Design notes on a minibinder against NusG

The target is the transcription termination/antitermination protein NusG from Bacillota; the chain used here may be only one domain of it.

Target sequence: MSDAAKWYVVHTYSGYENKVASSIEKAVENRKLHDLIPAVNIPTETVTEVKDGKSREVERKLFPGYVLVKMVMTDETWYLVRNTRGCTGFVGQDKSGGSKPIPLTEDEIAAMGVEKREIEVNYAVGDSVRVIDGPLAGFIGVVSALEPDKNRVNVTVSMFGRETPVELELDQVETLEE
Starting binder, the first template: MSRRRRLEQLLFEIIIAMKELKSGSRVLFRRMMREGASPEELYELLEEYQEKSREYRRMFYEVVKALKQ

Predicted structure:
């Protein structure tokens, strides 16, 4: 099964949000990458500004210096976004470039109102899973408990000959069945 | 700034902090393993991560609850 697009938070220089978003959208159109980068979002609100006794409506960015990008994370899509002029990097990616950026979770997407949340747990107690972020990213473990209503999965990881239980979010693990 | 706007900004700050916690902890854990840190040192890092992660999750859901009111 191919990877699904996820929302990532991209940091920009202040004031470059629109330019970064527009540049990404143009590159997506030019390279026909809509399947891999289907959306770019800059959350804004309309506020009334009073200056010199006059009022007017202005759009103000809710999160200055950030752009939300829905994308399938690949080397090509990462490079396209990261090298956009005004982009300073992905939130949750270390400076050494040795780690993947960390996408928004389903709960986070729902809470931010970016789009409708869909919670799908495709693994069960007893399944082998890979940890995808946090200190144990890359480790393999076995699901020992599921608490979907608390956004929690317990995974037992073998480290140094010792089985170590860890608490993870449902989105922090992926199945090995592919 | 309205109460809702303040809660939305707090929500976003918590989300960013959680991503940075996950990334920073991964970098540190891998570096410590590469440099030969003892299992006890690695378990201490994992425990610290787990505690902070639980606190951020608690804060996140409290803010979500407040936004629904």
């Amino acid at each position: 099964m191919s990877d699904a697009a996820k929302w990532y938070v991209v940091h920009t220089y202040s004031g470059y949000e629109n330019k970064v978003a527009s540049s990404i959208e143009k590159a997506v159109e030019n390279r026909k990458l809509h399947d891999l980068i289907p959306a770019v979002n800059i959350p804004t609100e309309t506020v009334t500004e009073v200056k010199d006794g006059k009022s007017r409506e202005v759009e103000r960015k809710l999160f200055p210096g950030y752009v939300l990008v829905k994308m399938v994370m690949t080397d090509e899509t990462w490079y396209l976004v990261r090298n956009t002029r005004g982009c300073t990097g992905f939130v949750g990616q270390d400076k050494s470039g040795g780690s993947k950026p960390i996408p928004l979770t389903e709960d986070e997407i729902a809470a931010m109102g970016v789009e409708k949340r869909e919670i799908e747990v495709n693994y069960a107690v007893g399944d082998s899973v890979r940890v995808i972020d946090g200190p144990l990213a890359g480790f393999i473990g076995v699901v020992s408990a599921l608490e979907p209503d608390k956004n929690r999965v317990n995974v037992t990881v073998s480290m140094f000959g010792r089985e170590t239980p860890v608490e993870l979010e449902l989105d922090q693990v992926e199945t090995l069945e592919e | 700034m309205s109460r809702r706007r303040r809660l939305e900004q707090l929500l976003f700050e918590i989300i960013i902090a959680m991503k940075e916690l996950k990334s920073g902890s991964r970098v540190l854990f891998r570096r410590m393993m590469r440099e030969g840190a003892s299992p006890e040192e690695l378990y201490e890092l994992l425990e610290e991560y787990q505690e902070k992660s639980r606190e951020y999750r608690r804060m996140f859901y409290e803010v979500v609850k407040a936004l629904k009111q």

Both the structures and the binding outcomes below were computed from models, and none has been tested in the laboratory.

Trial 1 was Tyr43→Asn, in the binder's helix 2. Tyr43 lay against the target's Met159, Phe160, Arg162 and Thr164, with hydrogen bonds to Thr164 and to the backbone of Met159. The target was predicted to associate less readily with the Tyr43→Asn variant than with the template, which was kept. The model gave no reliable placement for Asn43, so its new contacts are unknown. Asparagine is smaller and has no aromatic ring, so it probably could not cover the same surface.

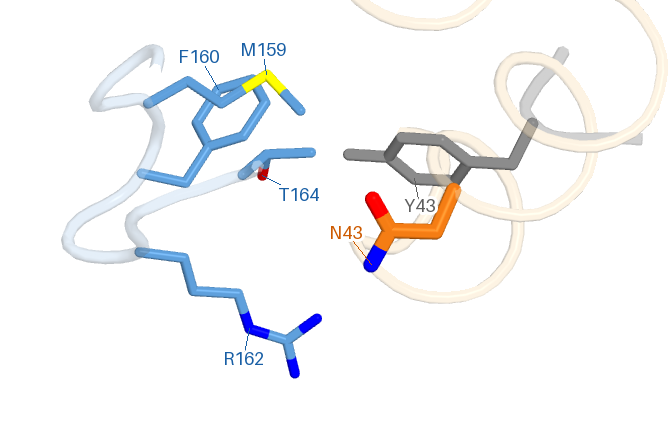
Close-up of Tyr43→Asn, with target residues Met159, Phe160, Arg162 and Thr164 in blue, the old side chain in gray and the new one in orange. The close-ups each come from a single predicted structure, whose polar contacts are dashed; only those that persist from model to model count as bonds in the text.

Trial 2 paired Ile15→Glu in helix 1 with Tyr49→Met in helix 2. Ile15 rested on the target's Glu108 and Met112; Tyr49 touched Pro135 and hydrogen-bonded to Gln172. Per the model, the pair probably lowered affinity for the target by a large margin, and the template stayed. No trustworthy pose emerged. A likely contributor is that Glu15 would bring negative charge toward Glu108, but the pair was never separated, so Tyr49→Met may share the blame.

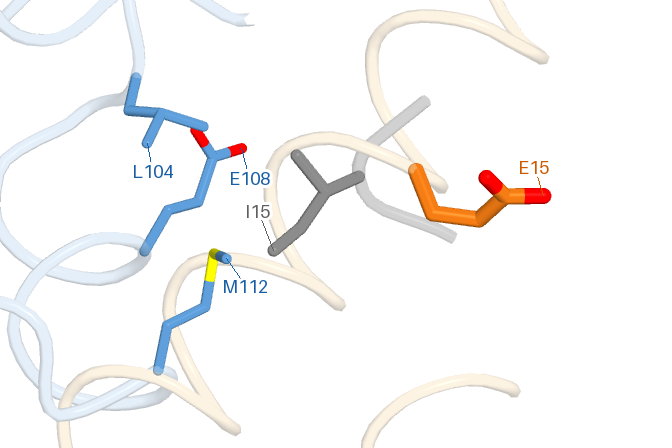
Close-up of Ile15→Glu, the variant laid onto the earlier design's pose, with target residues Leu104, Glu108 and Met112.

Trial 3 combined Lys19→Arg in helix 1 with Tyr61→Ala in helix 2. Lys19 lay along the target's Val91, Ile102 and Leu104, formed a salt bridge with Glu108 and hydrogen-bonded to the backbone of Pro103. Tyr61 packed against Asp107 and hydrogen-bonded to Asp107 and Asn151. Lys19→Arg with Tyr61→Ala — predicted call: worse. The template was unchanged, and the new contacts could not be read with confidence. Alanine cannot make the tyrosine's side-chain hydrogen bonds, which may account for some of the loss, though the share of each mutation is unknown.

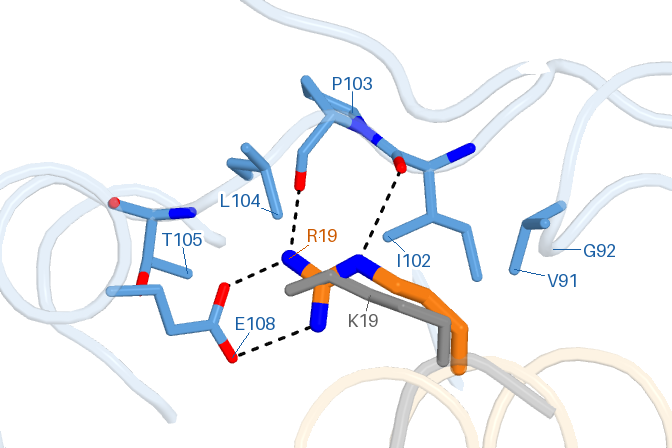
Close-up of Lys19→Arg, with target residues Val91, Gly92, Ile102, Pro103, Leu104, Thr105 and Glu108.

Trial 4 made Arg5→Asp and Gln9→Leu together, both in helix 1. Arg5 packed on the target's Glu45 and Leu62 and formed a salt bridge with Glu45, although it also sat near the like-charged Arg60. Gln9 hydrogen-bonded through its side chain to the backbone of Leu62. The modeling suggested that the pair, versus the template, loosened binding to the target, so the template remained. The variant's placement was too uncertain to list contacts. Asp5 would probably repel Glu45, while Leu9 has no polar group to replace glutamine's hydrogen bond; the trial cannot say which mattered more.

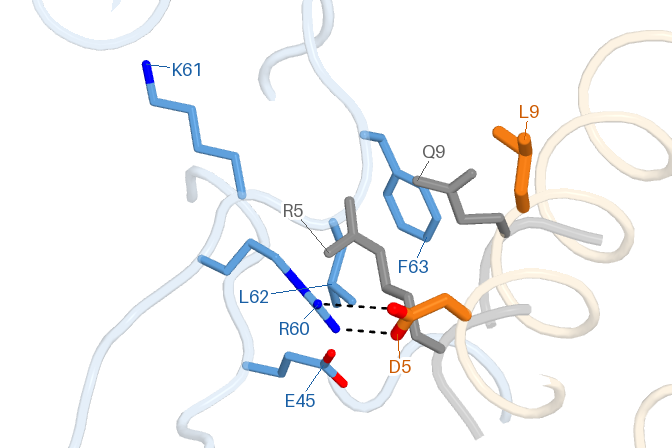
Close-up of Arg5→Asp and Gln9→Leu, with target residues Glu45, Arg60, Lys61, Leu62 and Phe63.

Trial 5 was Lys22→Asn in helix 1. Lys22 packed against the target's Ile102, Asp133, Gly134 and Gln172, and formed salt bridges with Asp133 and Glu169. The Lys22→Asn variant was expected to bind the target less tightly than the template, which was retained. Its pose was not dependable, but asparagine is shorter and uncharged, so those salt bridges were probably lost.

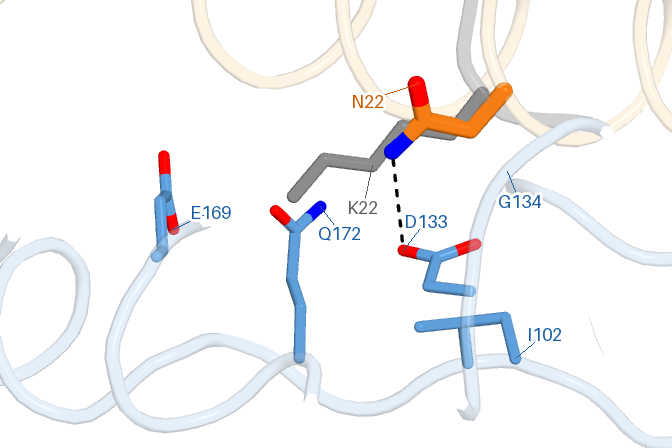
Close-up of Lys22→Asn, with target residues Ile102, Asp133, Gly134, Glu169 and Gln172.

Trial 6 was Gln50→Trp in helix 2. The Gln50 side chain hydrogen-bonded to the backbone of the target's Glu167. Predicted binding change for Gln50→Trp: a large decrease. The template stood. With no settled pose for the variant, the cause can only be inferred: tryptophan is much bulkier than glutamine and may not have fitted where the smaller side chain did.

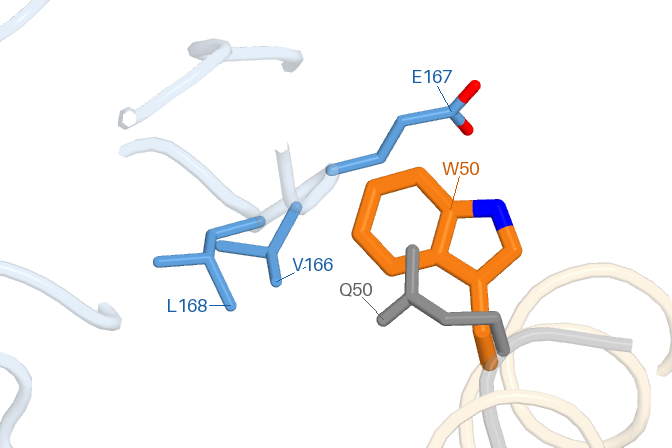
Close-up of Gln50→Trp, the variant laid onto the earlier design's pose, with target residues Val166, Glu167 and Leu168.

Trial 7 returned to position 22 with Lys22→His. The template's lysine still had the contacts described in trial 5, including the salt bridges with the target's Asp133 and Glu169. The target was predicted to associate less readily with the Lys22→His variant than with the template, which was kept. His22 still touched Ile102 and Asp133, but lost both salt bridges and the contacts with Gly134 and Gln172. Histidine is shorter than lysine and usually neutral, which probably explains the weaker hold on this acidic patch.

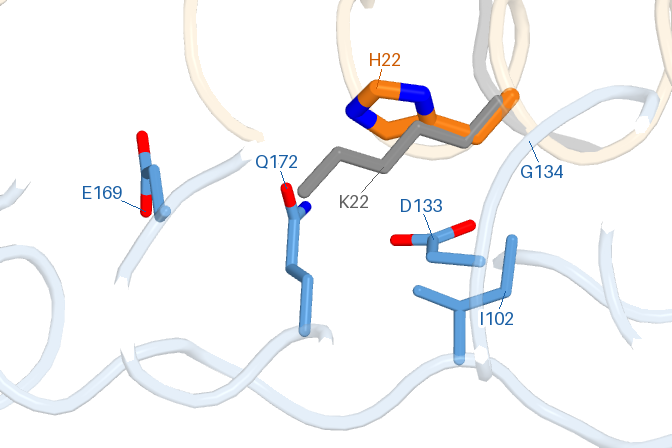
Close-up of Lys22→His, with target residues Ile102, Asp133, Gly134, Glu169 and Gln172.

Trial 8 was Glu8→Gln in helix 1. Glu8 only grazed the target's Leu62 and Phe63. Per the model, Glu8→Gln probably boosted affinity for the target by a large margin, and the variant became the new template. Gln8 now rested against Leu62. Elsewhere, Lys22 lost its salt bridge with Glu169 and Leu46 its contact with Val166. An uncharged side chain may suit Leu62 better than a charged one, but so small a change in contacts does not fully explain so large a gain.

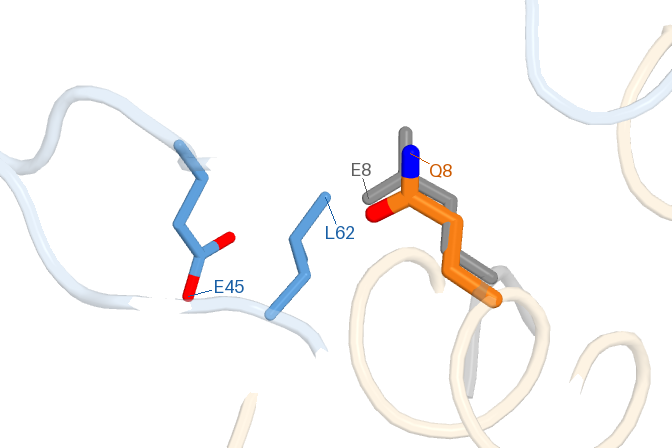
Close-up of Glu8→Gln, with target residues Glu45 and Leu62.

Trial 9 was Lys22→Arg, on the template carrying Gln8. There Lys22 packed on the target's Ile102, Asp133 and Gly134, with a salt bridge to Asp133. Lys22→Arg — predicted call: worse. The template did not change. Arg22 formed salt bridges with Asp133, Glu169 and Asp171 and touched Ile102 and Gln172. Meanwhile Ser23 lost its hydrogen bond to the backbone of Gly92, Arg57 its salt bridge with Glu169 and Tyr61 its hydrogen bond to Asn151, while Arg26, Leu46 and Tyr49 gained contacts. The contacts at position 22 do not explain the result; the losses elsewhere may have contributed.

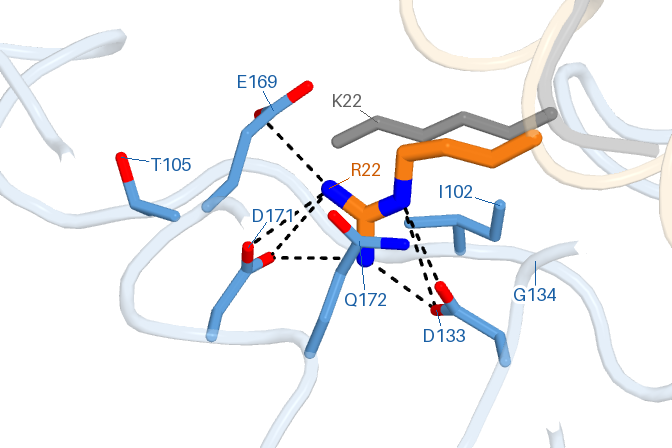
Close-up of Lys22→Arg, with target residues Ile102, Thr105, Asp133, Gly134, Glu169, Asp171 and Gln172.

Trial 10 joined Ser23→Gly and Arg26→Gln, both in helix 1. Ser23 touched the target's Gly92 and hydrogen-bonded to the backbone of Gly92 and Asp94. Arg26 packed on Ser99 and Ala137 and hydrogen-bonded to the backbone of Lys100. The modeled complex suggested that the pair, versus the template, did not appreciably change binding to the target, so the template stayed. Gly23 merely brushed Gly92 and Ile102, while Gln26 packed on Gly134 and Ala137. Lys22 exchanged its Asp133 salt bridge for one with Glu169, so gains elsewhere may have offset the lost hydrogen bonds.

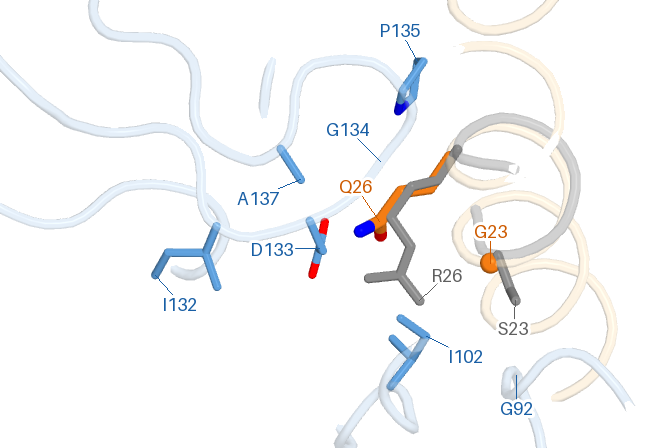
Close-up of Arg26→Gln and Ser23→Gly, with target residues Gly92, Ile102, Ile132, Asp133, Gly134, Pro135 and Ala137.

Trial 11 combined Arg5→Tyr and Ile15→Lys in helix 1. Arg5 packed on the target's Glu45 and formed a salt bridge with it, close to Arg60; Ile15 lay on Glu108 and Met112. The double variant was expected to bind the target far less tightly than the template, which remained. The binder shifted in the model. Tyr5 held no lasting contact, and the neighboring Arg4 took over the salt bridge with Glu45. Lys15 gained a salt bridge with Glu108, but Gln9 lost its hydrogen bond to Leu62, and Leu11 and Phe12 lost contacts with Ala111 and Met112. The new charge pairing probably did not repay that lost packing, though the mutations were not separated.

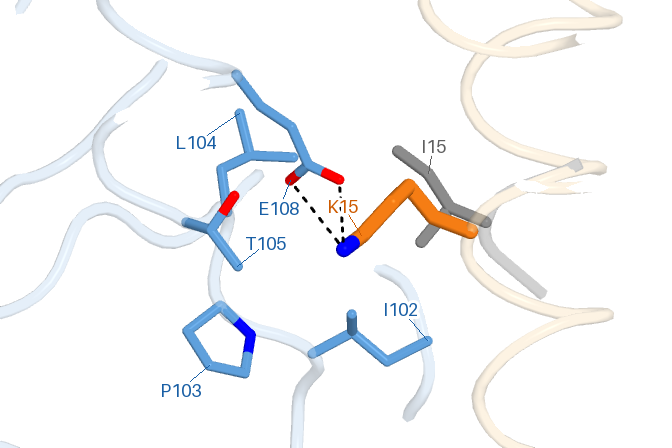
Close-up of Ile15→Lys, the old binder laid onto the new pose, with target residues Ile102, Pro103, Leu104, Thr105 and Glu108.

Trial 12 was Arg30→Trp in helix 1. The Arg30 side chain hydrogen-bonded to the backbone of the target's Ala137. Predicted binding change for Arg30→Trp: essentially none. The template was kept. Trp30 made only light contact with Pro135 and Ala137. Its neutral effect suggests that the arginine's hydrogen bond contributed little, or that small gains elsewhere, such as Lys22's salt bridge with Glu169, made up for it.

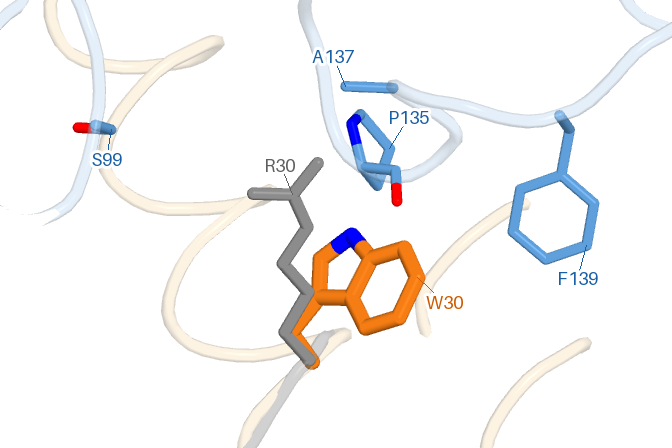
Close-up of Arg30→Trp, with target residues Ser99, Pro135, Ala137 and Phe139.

Trial 13 was Gln9→Ser in helix 1. The Gln9 side chain hydrogen-bonded to the backbone of the target's Leu62. The target was predicted to associate much less readily with the Gln9→Ser variant than with the template, which stayed in place. Ser9 kept no stable contact, and Arg5 and Gln8 lost their packing on Glu45 and Leu62. Serine is polar but shorter, so it probably could not reach the same partner.

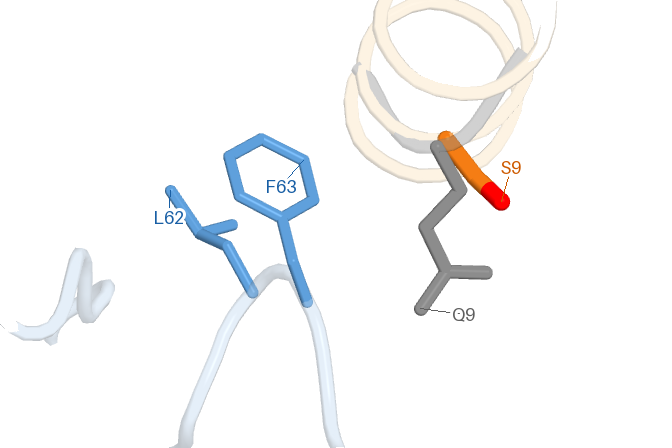
Close-up of Gln9→Ser, with target residues Leu62 and Phe63.

Trial 14 paired Lys19→Val with Arg26→Gln, both in helix 1. Lys19 packed on the target's Val91, Ile102 and Leu104, with a salt bridge to Glu108 and a hydrogen bond to the backbone of Pro103. Arg26 touched Ser99 and Ala137 and hydrogen-bonded to the backbone of Lys100. Per the model, the pair probably boosted affinity for the target, a plain gain, and became the new template. Val19 kept Val91 and Ile102 but gave up the polar contacts; Gln26 packed on Gly134 and Ala137. Hydrophobic valine probably suits Val91 and Ile102. Arg26→Gln had been part of a neutral pair in trial 10, which hints that Lys19→Val mattered more without proving it.

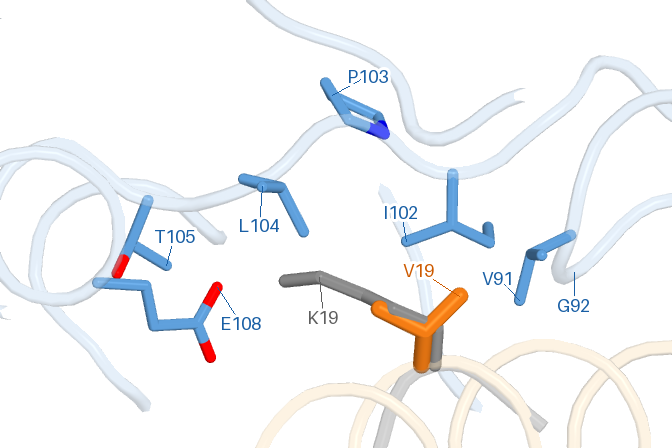
Close-up of Lys19→Val, with target residues Val91, Gly92, Ile102, Pro103, Leu104, Thr105 and Glu108.

Trial 15 was Ile16→Leu in helix 1. Ile16 packed on the target's Val9 and Val91. Ile16→Leu — predicted call: no real difference. The template was kept. Leu16 held both valines and added Tyr66, while Lys22 lost Gln172 and Tyr61 lost Asn151. The two side chains are similar in size and equally greasy, which probably explains the even result.

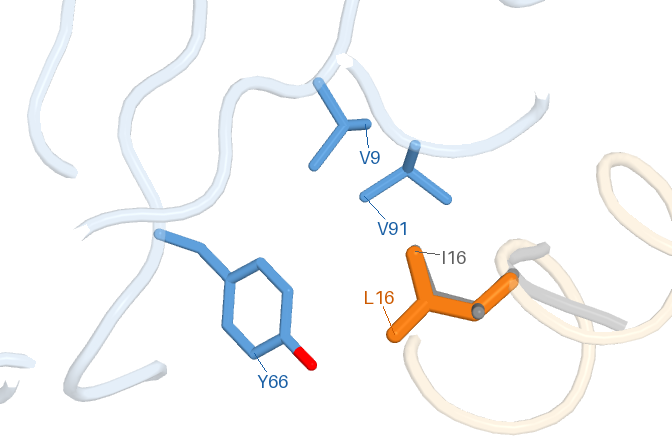
Close-up of Ile16→Leu, with target residues Val9, Tyr66 and Val91.

The best design overall was therefore the template from trial 14, carrying Glu8→Gln, Lys19→Val and Arg26→Gln. It was predicted to bind far better than the starting design.

Final binder sequence: MSRRRRLQQLLFEIIIAMVELKSGSQVLFRRMMREGASPEELYELLEEYQEKSREYRRMFYEVVKALKQ

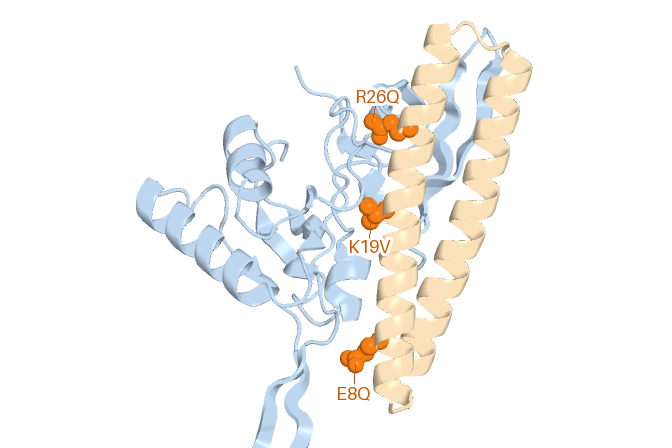
The whole final complex, with the target in pale blue, the binder in pale orange and the side chains that differ from the start as orange spheres.

For this target, the predictions favor a two-helix binder with a specific side chain at several positions. Position 22 wants lysine beside Asp133 and Glu169: asparagine, histidine and even arginine were all predicted to be worse, so positive charge alone is not enough. Position 9 wants glutamine, long enough to hydrogen-bond to the backbone of Leu62; serine was much worse. In helix 2, tyrosine at 43 and glutamine at 50 are favored over the one replacement tried at each, and bulky tryptophan at 50 is best avoided.

Other lessons are less certain because mutations came together. Position 15 appears to want a hydrophobic residue such as isoleucine, since both pairs that put a charge there fared far worse. Arginine at 5, facing Glu45, and tyrosine at 49 and 61 also look worth keeping. Position 19, beside Val91 and Ile102, seems to favor valine over lysine, and position 8 favors neutral glutamine over glutamate. Positions 16 and 30 tolerated the changes tried, as did 23 and 26 when changed together, so they offer room to vary.